Fitting an antibody to a WD40 repeat protein

Our starting design is an antibody Fv, a heavy and a light variable domain, set against a WD40 repeat domain-containing protein from Cyanophyceae.

Starting design: VH: EVQLVESGGGLVKPGGSLKLSCAASGFTFDKSFMSWVRQSPEKRLEWVATIVWTSDVTYYPDSVKGRFTISRDNAKNTLYLQMSSLRSDDTAIYYCTRRDFGGGDVTYWGQGTILTVSS VL: DIVVTQSPKFMSTSAGDRVSITCKARQDVDYDFNWYQQKPGQSPKLLIYRDDERYTGVPDRFTGSGSGTDFTLTISSVQSEDVADYFCQQHNLILITFGAGTKLELK

Target: MPCITPDGKFAVSGSYKTLKLWDLVTGKELTAFIGEAKMLSCAIAPDGVTVVAGDGSGRVHFLRLEGLRG

Modelled complex:
């Protein structure tokens, strides 16, 4: 389920109803998106900043990795 | 098929050093998170190191931080654990592990290599 | 720090019995739980991942359940080949914590 940005610096992981953004250099969780159903899949779009995630209700989420600070 | 084969275990005196190796095959090694997990003689499992697919990003628990160094050679599909300042409570079976995120967060385990730290 | 408490430490039961092993996290940090089986002389093998997903080839009698802080592995009808040590694991992308283990034996 986790997906990693092309530069290897960030990852998005899912658990129960959340997607979590990780700074892999520091090992810290940066933020979380809380959904309504179990997060099942994610991918990084070709632009390197858009995360596409599917949940157990069949919903697709589009999230952007902009505005992040280390 | 995924194969993880650990080697380099042995008997070491307290304060000594030892380097473990893990030969990996059957998966894309340079795109995998790799870890070392140890199991004490009392059967307790403890995570001791993780390395991201780049060699520069590593994580350790406090129990081994500063004494253990995980590293990898992606050209050779090999994972390493350099251990120093060894103590008797480092005595364990050391497992090389791989986390596979493609079908869920599943963990593959090697067969383990035994480290004994004894006077 | 994340602490995972597994109970019981030891279980002696009869074939055909239903048994349960529990793991409790100190806090609900929305981490995933896995369950592992380890037979003598072998490395751990995955039974259940993502709290309740049965790994390929694992018999239907093994069921994972729970959420939040309380997680349970249930064996609905214990077989002789189920004699083993069982471990839970709580983890996120980076941190990995194991329960202390449960030894299952038959009478």
């Amino acid at each position: 389920m986790p997906c990693i940005t092309p530069d290897g610096k960030f990852a998005v992981s899912g658990s129960y109803k959340t997607l979590k953004l990780w700074d892999l250099v520091t090992g810290k969780e940066l933020t979380a998106f809380i959904g309504e159903a179990k997060m099942l899949s994610c991918a990084i779009a070709p632009d390197g900043v858009t995360v596409v995630a599917g949940d157990g209700s069949g919903r697709v989420h589009f999230l952007r990795l902009e505005g992040l600070r280390g | 098929e995924v194969q993880l084969v650990e080697s380099g275990g042995g008997l070491v005196k307290p304060g000594g050093s030892l380097k473990l190796s893990c030969a990996a095959s059957g998966f894309t090694f340079d795109k995998s998170f790799m870890s070392w997990v140890r199991q004490s003689p009392e059967k307790r499992l403890e995570w001791v190191a993780t390395i991201v697919w780049t060699s520069d990003v590593t994580y350790y628990p406090d129990s081994v931080k500063g004494r253990f160094t995980i590293s990898r050679d992606n050209a050779k599909n090999t994972l390493y654990l350099q251990m120093s300042s060894l103590r008797s409570d480092d005595t364990a079976i050391y497992y090389c592990t791989r986390r596979d995120f493609g079908g869920g967060d599943v963990t593959y385990w090697g067969q383990g290599t035994i480290l004994t730290v004894s006077s | 720090d994340i602490v995972v408490t597994q109970s019981p430490k030891f279980m002696s039961t009869s074939a055909g019995d239903r048994v349960s092993i529990t793991c409790k996290a100190r806090q609900d940090v929305d981490y995933d739980f896995n369950w592992y089986q380890q037979k003598p002389g072998q490395s751990p093998k995955l039974l259940i991942y993502r709290d309740d997903e049965r790994y390929t080839g694992v018999p239907d009698r093994f069921t994972g359940s729970g959420s939040g802080t309380d997680f349970t592995l249930t064996i609905s009808s214990v077989q002789s080949e189920d004699v083993a040590d069982y471990f839970c694991q709580q983890h996120n992308l980076i941190l990995i914590t194991f329960g202390a283990g449960t030894k299952l034996e038959l009478k």

Numbering runs sequentially along each chain, not by an antibody scheme. Every structure and binding effect here is a computer prediction, not a measurement.

Heavy Phe33 and Trp53 rest against target Ile4, and heavy Tyr59 hydrogen-bonds to the backbone of target Leu24. Light Asn92, Leu93 and Ile94 gather around target Trp22, while light Asp52 and Glu53 form salt bridges with target Lys38. This is our first incumbent, the best design so far, on which swaps are made.

Problem. Heavy glycine 102 to isoleucine, with light aspartate 30 to glutamate: gain, loss or no change?

Solution. A predicted gain, and both swaps stay. In the third heavy loop, glycine only grazes target Met1. Isoleucine lies against target Ser13, Gly14 and Met39 through Cys42, with a backbone hydrogen bond to Gly14. Light Glu30 keeps bonds to target Ser15 and Thr18 but loses Lys20. Burying the isoleucine probably helps, though the swaps are not tested separately.

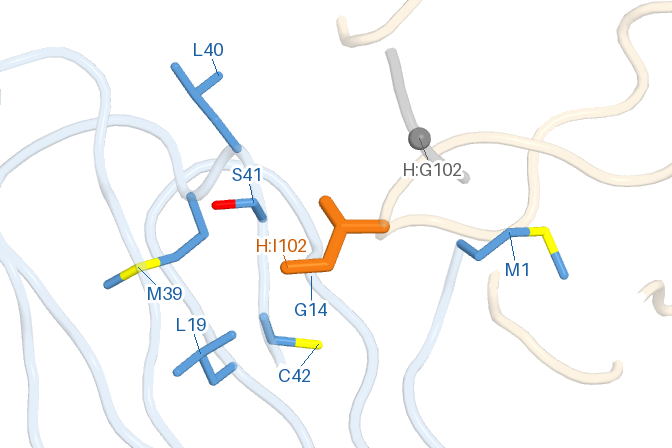
Heavy glycine 102 (old, gray) to isoleucine (new, orange), with target residues including Gly14, Leu40 and Cys42 in blue. Throughout, dashed lines are the polar contacts of just the one model drawn; the text counts only contacts that most of the models share.

Problem. Is it bad news to change heavy lysine 31 to aspartate, heavy isoleucine 102 to glycine and light glutamate 53 to alanine?

Solution. Yes, predicted binding is far worse. No reliable pose emerges, but the swaps remove the isoleucine's packing surface and a charge paired with target Lys38, both plausible costs. Heavy Lys31 only brushes target Met1.

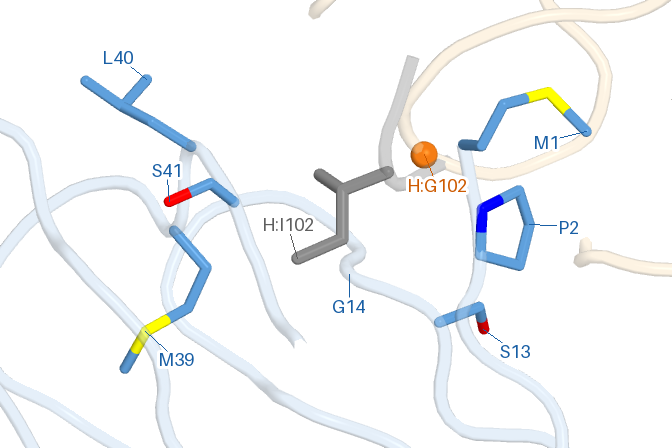
Heavy isoleucine 102 to glycine, with target Ser13, Gly14 and Leu40.

Problem. Is binding preserved with heavy valine 52 to leucine, heavy serine 55 to alanine and light glutamate 30 to proline?

Solution. No, it is predicted to fall sharply, and the pose is uncertain. The original heavy residues hardly engage the target, whereas light Glu30 bonds to target Ser15 and Thr18. Proline lacks a polar side chain and may distort this first light loop.

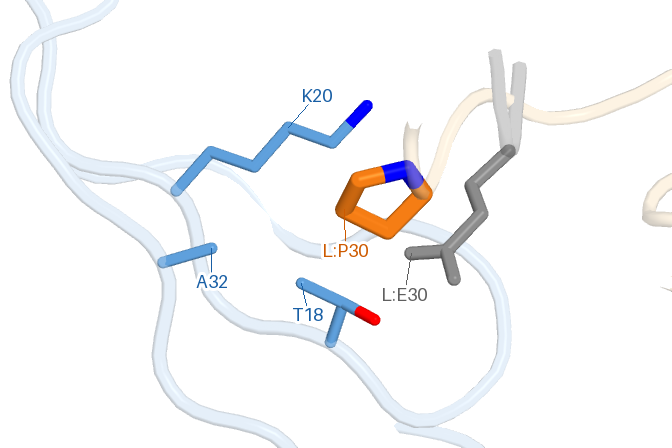
Light glutamate 30 to proline, near target Thr18 and Lys20.

Problem. Would you expect light tyrosine 31 to aspartate, with light aspartate 51 to asparagine, to beat the incumbent?

Solution. It is predicted to be the poorer binder. Light Tyr31 only skims target Ser15 and Lys20, as light Asp51 does target Tyr16. With no dependable new pose, these contacts leave the loss unexplained.

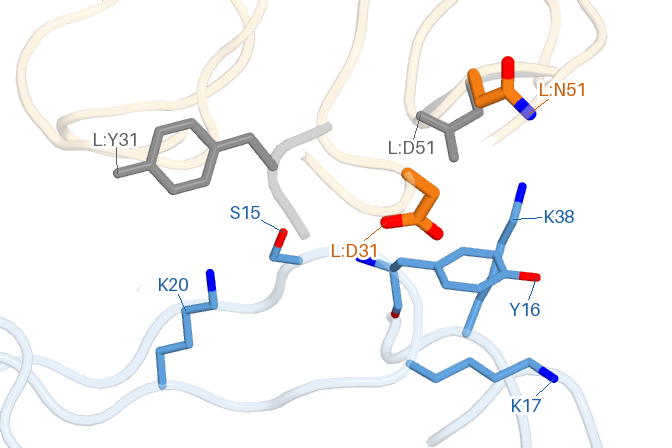
Light tyrosine 31 to aspartate and aspartate 51 to asparagine, with target Tyr16, Lys20 and Lys38.

Problem. Does heavy tyrosine 59 to aspartate, with light asparagine 92 to phenylalanine, weaken or strengthen binding?

Solution. It greatly weakens predicted binding, leaving the placement unclear. Aspartate may be too short to replace tyrosine against target Leu24 and Gly27, and phenylalanine may crowd target Trp22 where asparagine fits.

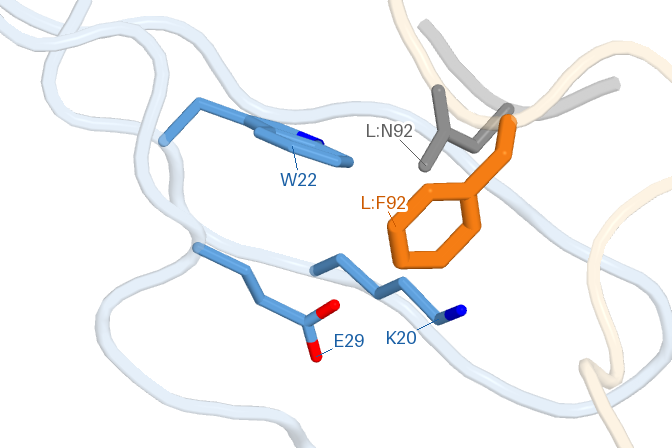
Light asparagine 92 to phenylalanine, with target Lys20, Trp22 and Glu29.

Problem. Gain, loss or no change from heavy isoleucine 102 to threonine and heavy glycine 104 to lysine?

Solution. A computed loss, without a trustworthy pose. Smaller, polar threonine may cover target Met39 through Cys42 less well. Lysine adds bulk and charge where glycine scarcely meets target Pro2.

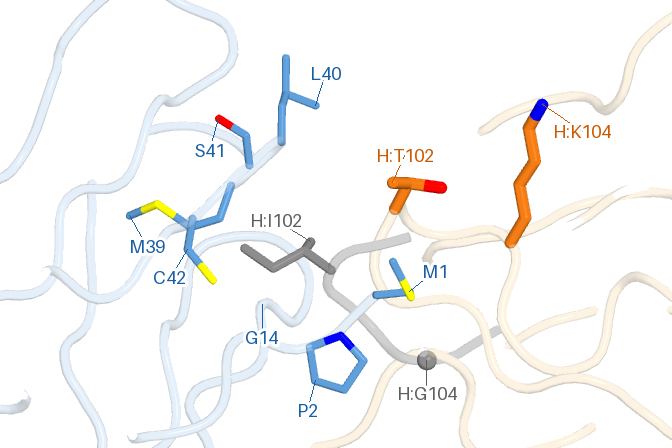
Heavy isoleucine 102 to threonine and glycine 104 to lysine, with target Pro2, Leu40 and Cys42.

Problem. Are light tyrosine 31 to aspartate and light leucine 95 to arginine bad news for binding?

Solution. No, the prediction is good news, and both join the incumbent. Light Asp31 turns a marginal contact into a salt bridge with target Lys20, while neither residue at light 95 makes a steady contact. Charge pairing is a likely explanation, but the same aspartate appears in an earlier losing design, so its company matters.

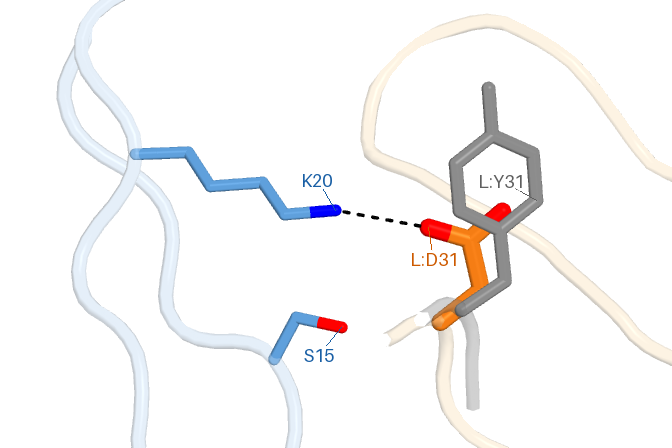
Light tyrosine 31 to aspartate, beside target Ser15 and Lys20.

Problem. Does binding hold up under heavy isoleucine 102 to tyrosine, heavy glycine 103 to asparagine and light isoleucine 94 to histidine?

Solution. No, modelled binding is reduced, and the antibody shifts. Heavy Tyr102 meets target Pro2 and Ser13, abandoning Met39 through Cys42, and heavy Asn103 finds no steady partner. Light His94 gains a hydrogen bond to target Glu29, but heavy Phe33 and Trp53 leave target Ile4. Perhaps the ring cannot fit where isoleucine does.

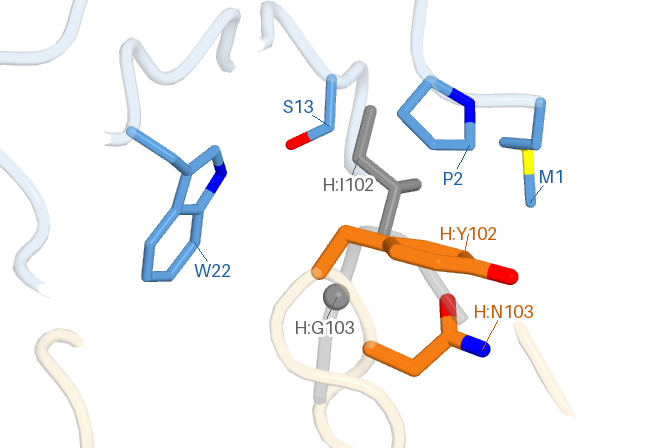
Heavy isoleucine 102 to tyrosine and glycine 103 to asparagine, with target Pro2, Ser13 and Trp22.

Problem. Help me check this one: do heavy phenylalanine 101 to tryptophan, light glutamate 30 to alanine and light aspartate 52 to glutamate make a better binder?

Solution. No, a poorer one, by prediction. Light Glu52 keeps the salt bridge to target Lys38, but light Ala30 loses the bonds to target Ser15 and Thr18. Heavy Trp101 loses the backbone bond to target Met1, and heavy Ile102 its bond to target Gly14, suggesting that the larger ring disturbs the loop.

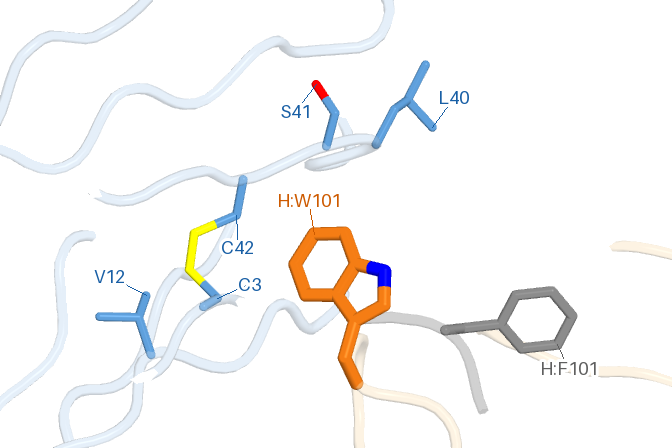
Heavy phenylalanine 101 to tryptophan, with target Cys3, Val12 and Leu40.

Problem. Do heavy tyrosine 59 to leucine, heavy glycine 104 to aspartate and light arginine 50 to leucine weaken or strengthen binding?

Solution. They weaken computed binding severely, and no pose is convincing. Leucine side chains cannot replace the hydrogen bonds from tyrosine and arginine to the target backbone at Leu24 and Met39, which may explain it. Heavy Asp104 could also restrict its loop.

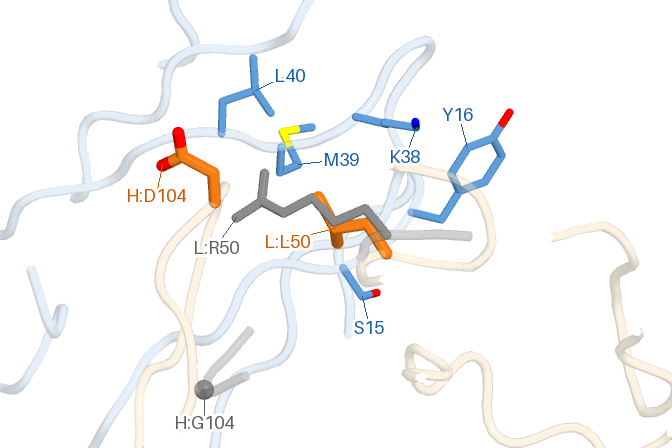
Light arginine 50 to leucine and heavy glycine 104 to aspartate, with target Tyr16, Lys38 and Met39.

Problem. Heavy serine 32 to threonine, isoleucine 102 to valine and glycine 103 to aspartate: gain, loss or no change?

Solution. A predicted loss. None of the new residues holds a steady contact, and heavy Phe101 loses its bond to target Met1. Valine is only one carbon smaller than isoleucine, so the vanished packing may also reflect replacing the flexible glycine next door.

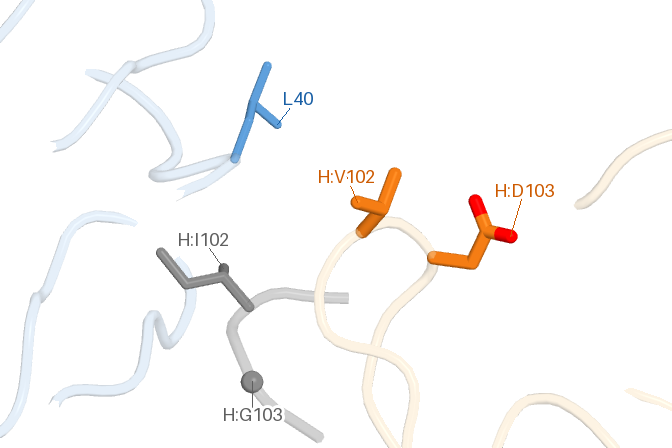
Heavy isoleucine 102 to valine and glycine 103 to aspartate, with target Leu40.

Problem. May I ask whether heavy aspartate 100 to serine, heavy glycine 103 to histidine and light leucine 93 to tyrosine are bad news?

Solution. Yes, very bad for predicted binding. Light Leu93 nestles against target Pro2, Ser13 and Trp22, while heavy Asp100 and Gly103 just reach target Met1 and Gly14. The new rings may crowd these sites, but the pose is too uncertain to tell.

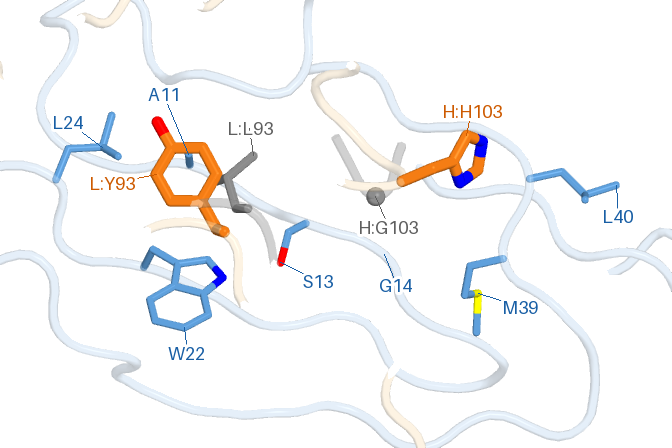
Light leucine 93 to tyrosine and heavy glycine 103 to histidine, with target Ser13, Gly14 and Trp22.

Problem. Is binding preserved with heavy valine 106 to proline, light valine 29 to aspartate and light aspartate 51 to asparagine?

Solution. Preserved and improved in the prediction, so all three carry forward. Light Asn51 now packs against target Tyr16, whose backbone gains a bond from light Arg50. Light Asp29 keeps a backbone bond to target Lys20, heavy 106 still lacks steady contact, and heavy Ile102 loses target Ser13 and Gly14. A neutral amide may suit the tyrosine, though its earlier appearance in a losing design suggests that context matters.

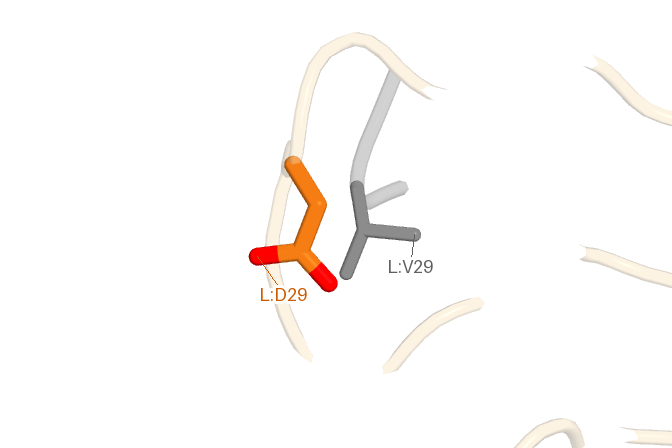
Light valine 29 to aspartate, with no target residue near enough to draw.

Problem. Is the design with heavy valine 52 to lysine and light glutamate 30 to aspartate better than the incumbent?

Solution. No, it is expected to bind far more poorly. Lysine makes fuller contact with target Leu24 than valine, and aspartate still bonds to target Thr18 and Lys20, so the contacts explain little. Placing a charge against leucine may be costly.

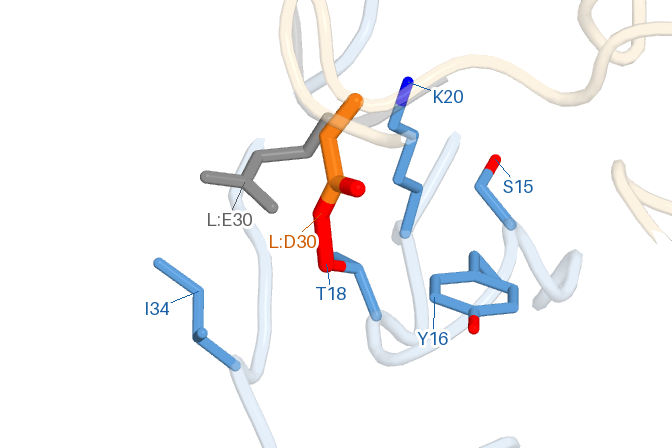
Light glutamate 30 to aspartate, with target Ser15, Thr18 and Lys20.

Problem. Does heavy valine 57 to histidine, with light asparagine 92 to tyrosine, weaken or strengthen binding?

Solution. It weakens modelled binding. Where valine hardly reaches, histidine packs against target Leu24 and Val25 and bonds to the Leu24 backbone. Light Tyr92 stays on target Trp22, but light Glu30 loses its bonds to target Thr18 and Lys20, perhaps outweighing the additions.

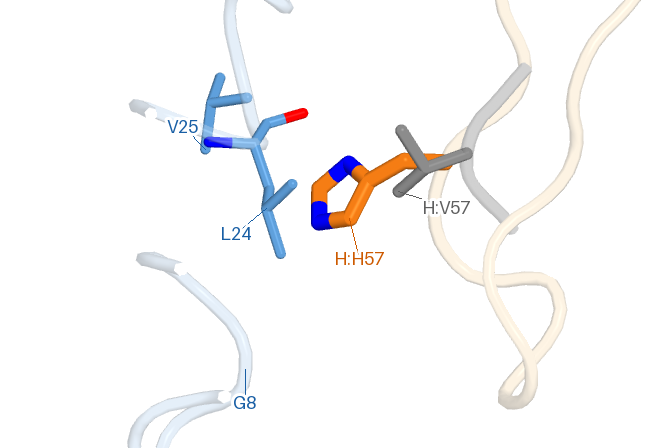
Heavy valine 57 to histidine, beside target Leu24 and Val25.

Problem. Gain, loss or no change from heavy phenylalanine 33 to leucine, light asparagine 92 to glutamine and light arginine 95 to methionine?

Solution. A large predicted loss. Leucine gives up the ring's packing against target Ile4 and Leu24, and methionine drops the bond that the incumbent's arginine now makes to the backbone of target Gly27. Either could matter. Light Gln92 remains against target Trp22.

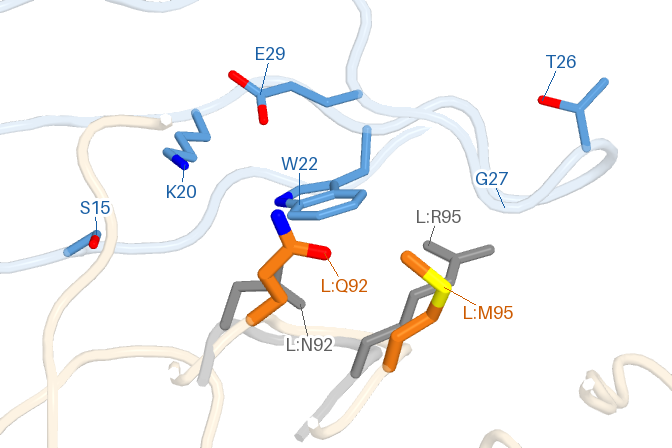
Light asparagine 92 to glutamine and arginine 95 to methionine, with target Trp22, Gly27 and Glu29.

Problem. Are heavy tryptophan 53 to isoleucine, heavy valine 57 to serine and light tyrosine 55 to histidine bad news?

Solution. No, they are good news for predicted binding, and all are kept. Isoleucine covers target Ile4 as tryptophan does. Serine adds a hydrogen bond to the backbone of target Leu24, and heavy Val52 settles against that leucine. Light 55 makes no steady contact either way. Smaller side chains may let the second heavy loop sit closer.

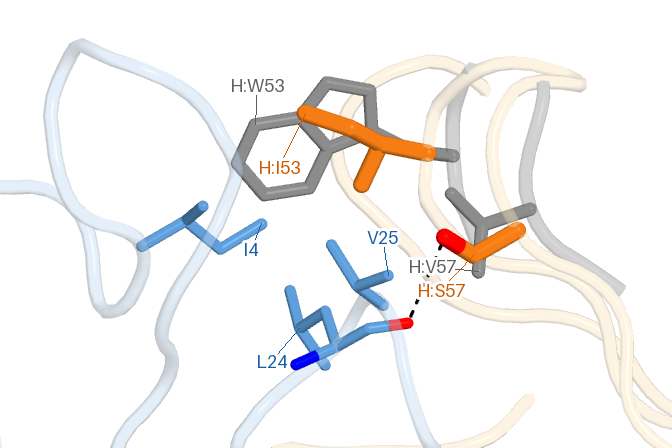
Heavy tryptophan 53 to isoleucine and valine 57 to serine, with target Ile4, Leu24 and Val25.

This design is the best overall, predicted to bind far better than the start, with moderate confidence in its interface.

Final design: VH: EVQLVESGGGLVKPGGSLKLSCAASGFTFDKSFMSWVRQSPEKRLEWVATIVITSDSTYYPDSVKGRFTISRDNAKNTLYLQMSSLRSDDTAIYYCTRRDFIGGDPTYWGQGTILTVSS VL: DIVVTQSPKFMSTSAGDRVSITCKARQDDEDDFNWYQQKPGQSPKLLIYRNDERHTGVPDRFTGSGSGTDFTLTISSVQSEDVADYFCQQHNLIRITFGAGTKLELK

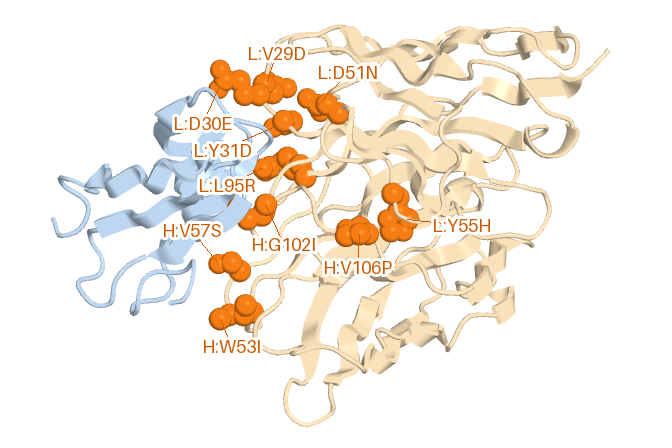
The final complex, with the target pale blue, the binder pale orange and side chains changed from the start as orange spheres.

So what does this target want? The swaps come in groups, so each preference is an inference. The predictions favor isoleucine at heavy 102 against target Leu40 through Cys42, flanked by heavy Phe101 and Gly103, whose backbones finally bond to target Gly14. Around target Ile4 and Leu24, they favor nonpolar heavy Phe33, Val52 and Ile53, with the hydroxyls of heavy Ser57 and Tyr59 reaching the target backbone.

On the light chain, they favor acids at 31, 52 and 53 facing target Lys20 and Lys38, glutamate at 30 beside target Thr18, and arginines at 50 and 95 bonding to the target backbone. Light Asn92, Leu93 and Ile94 suit target Trp22. They disfavor larger residues around that tryptophan, replacing the glycines at heavy 103 and 104, and exchanging heavy Ile102 for something smaller, polar or aromatic.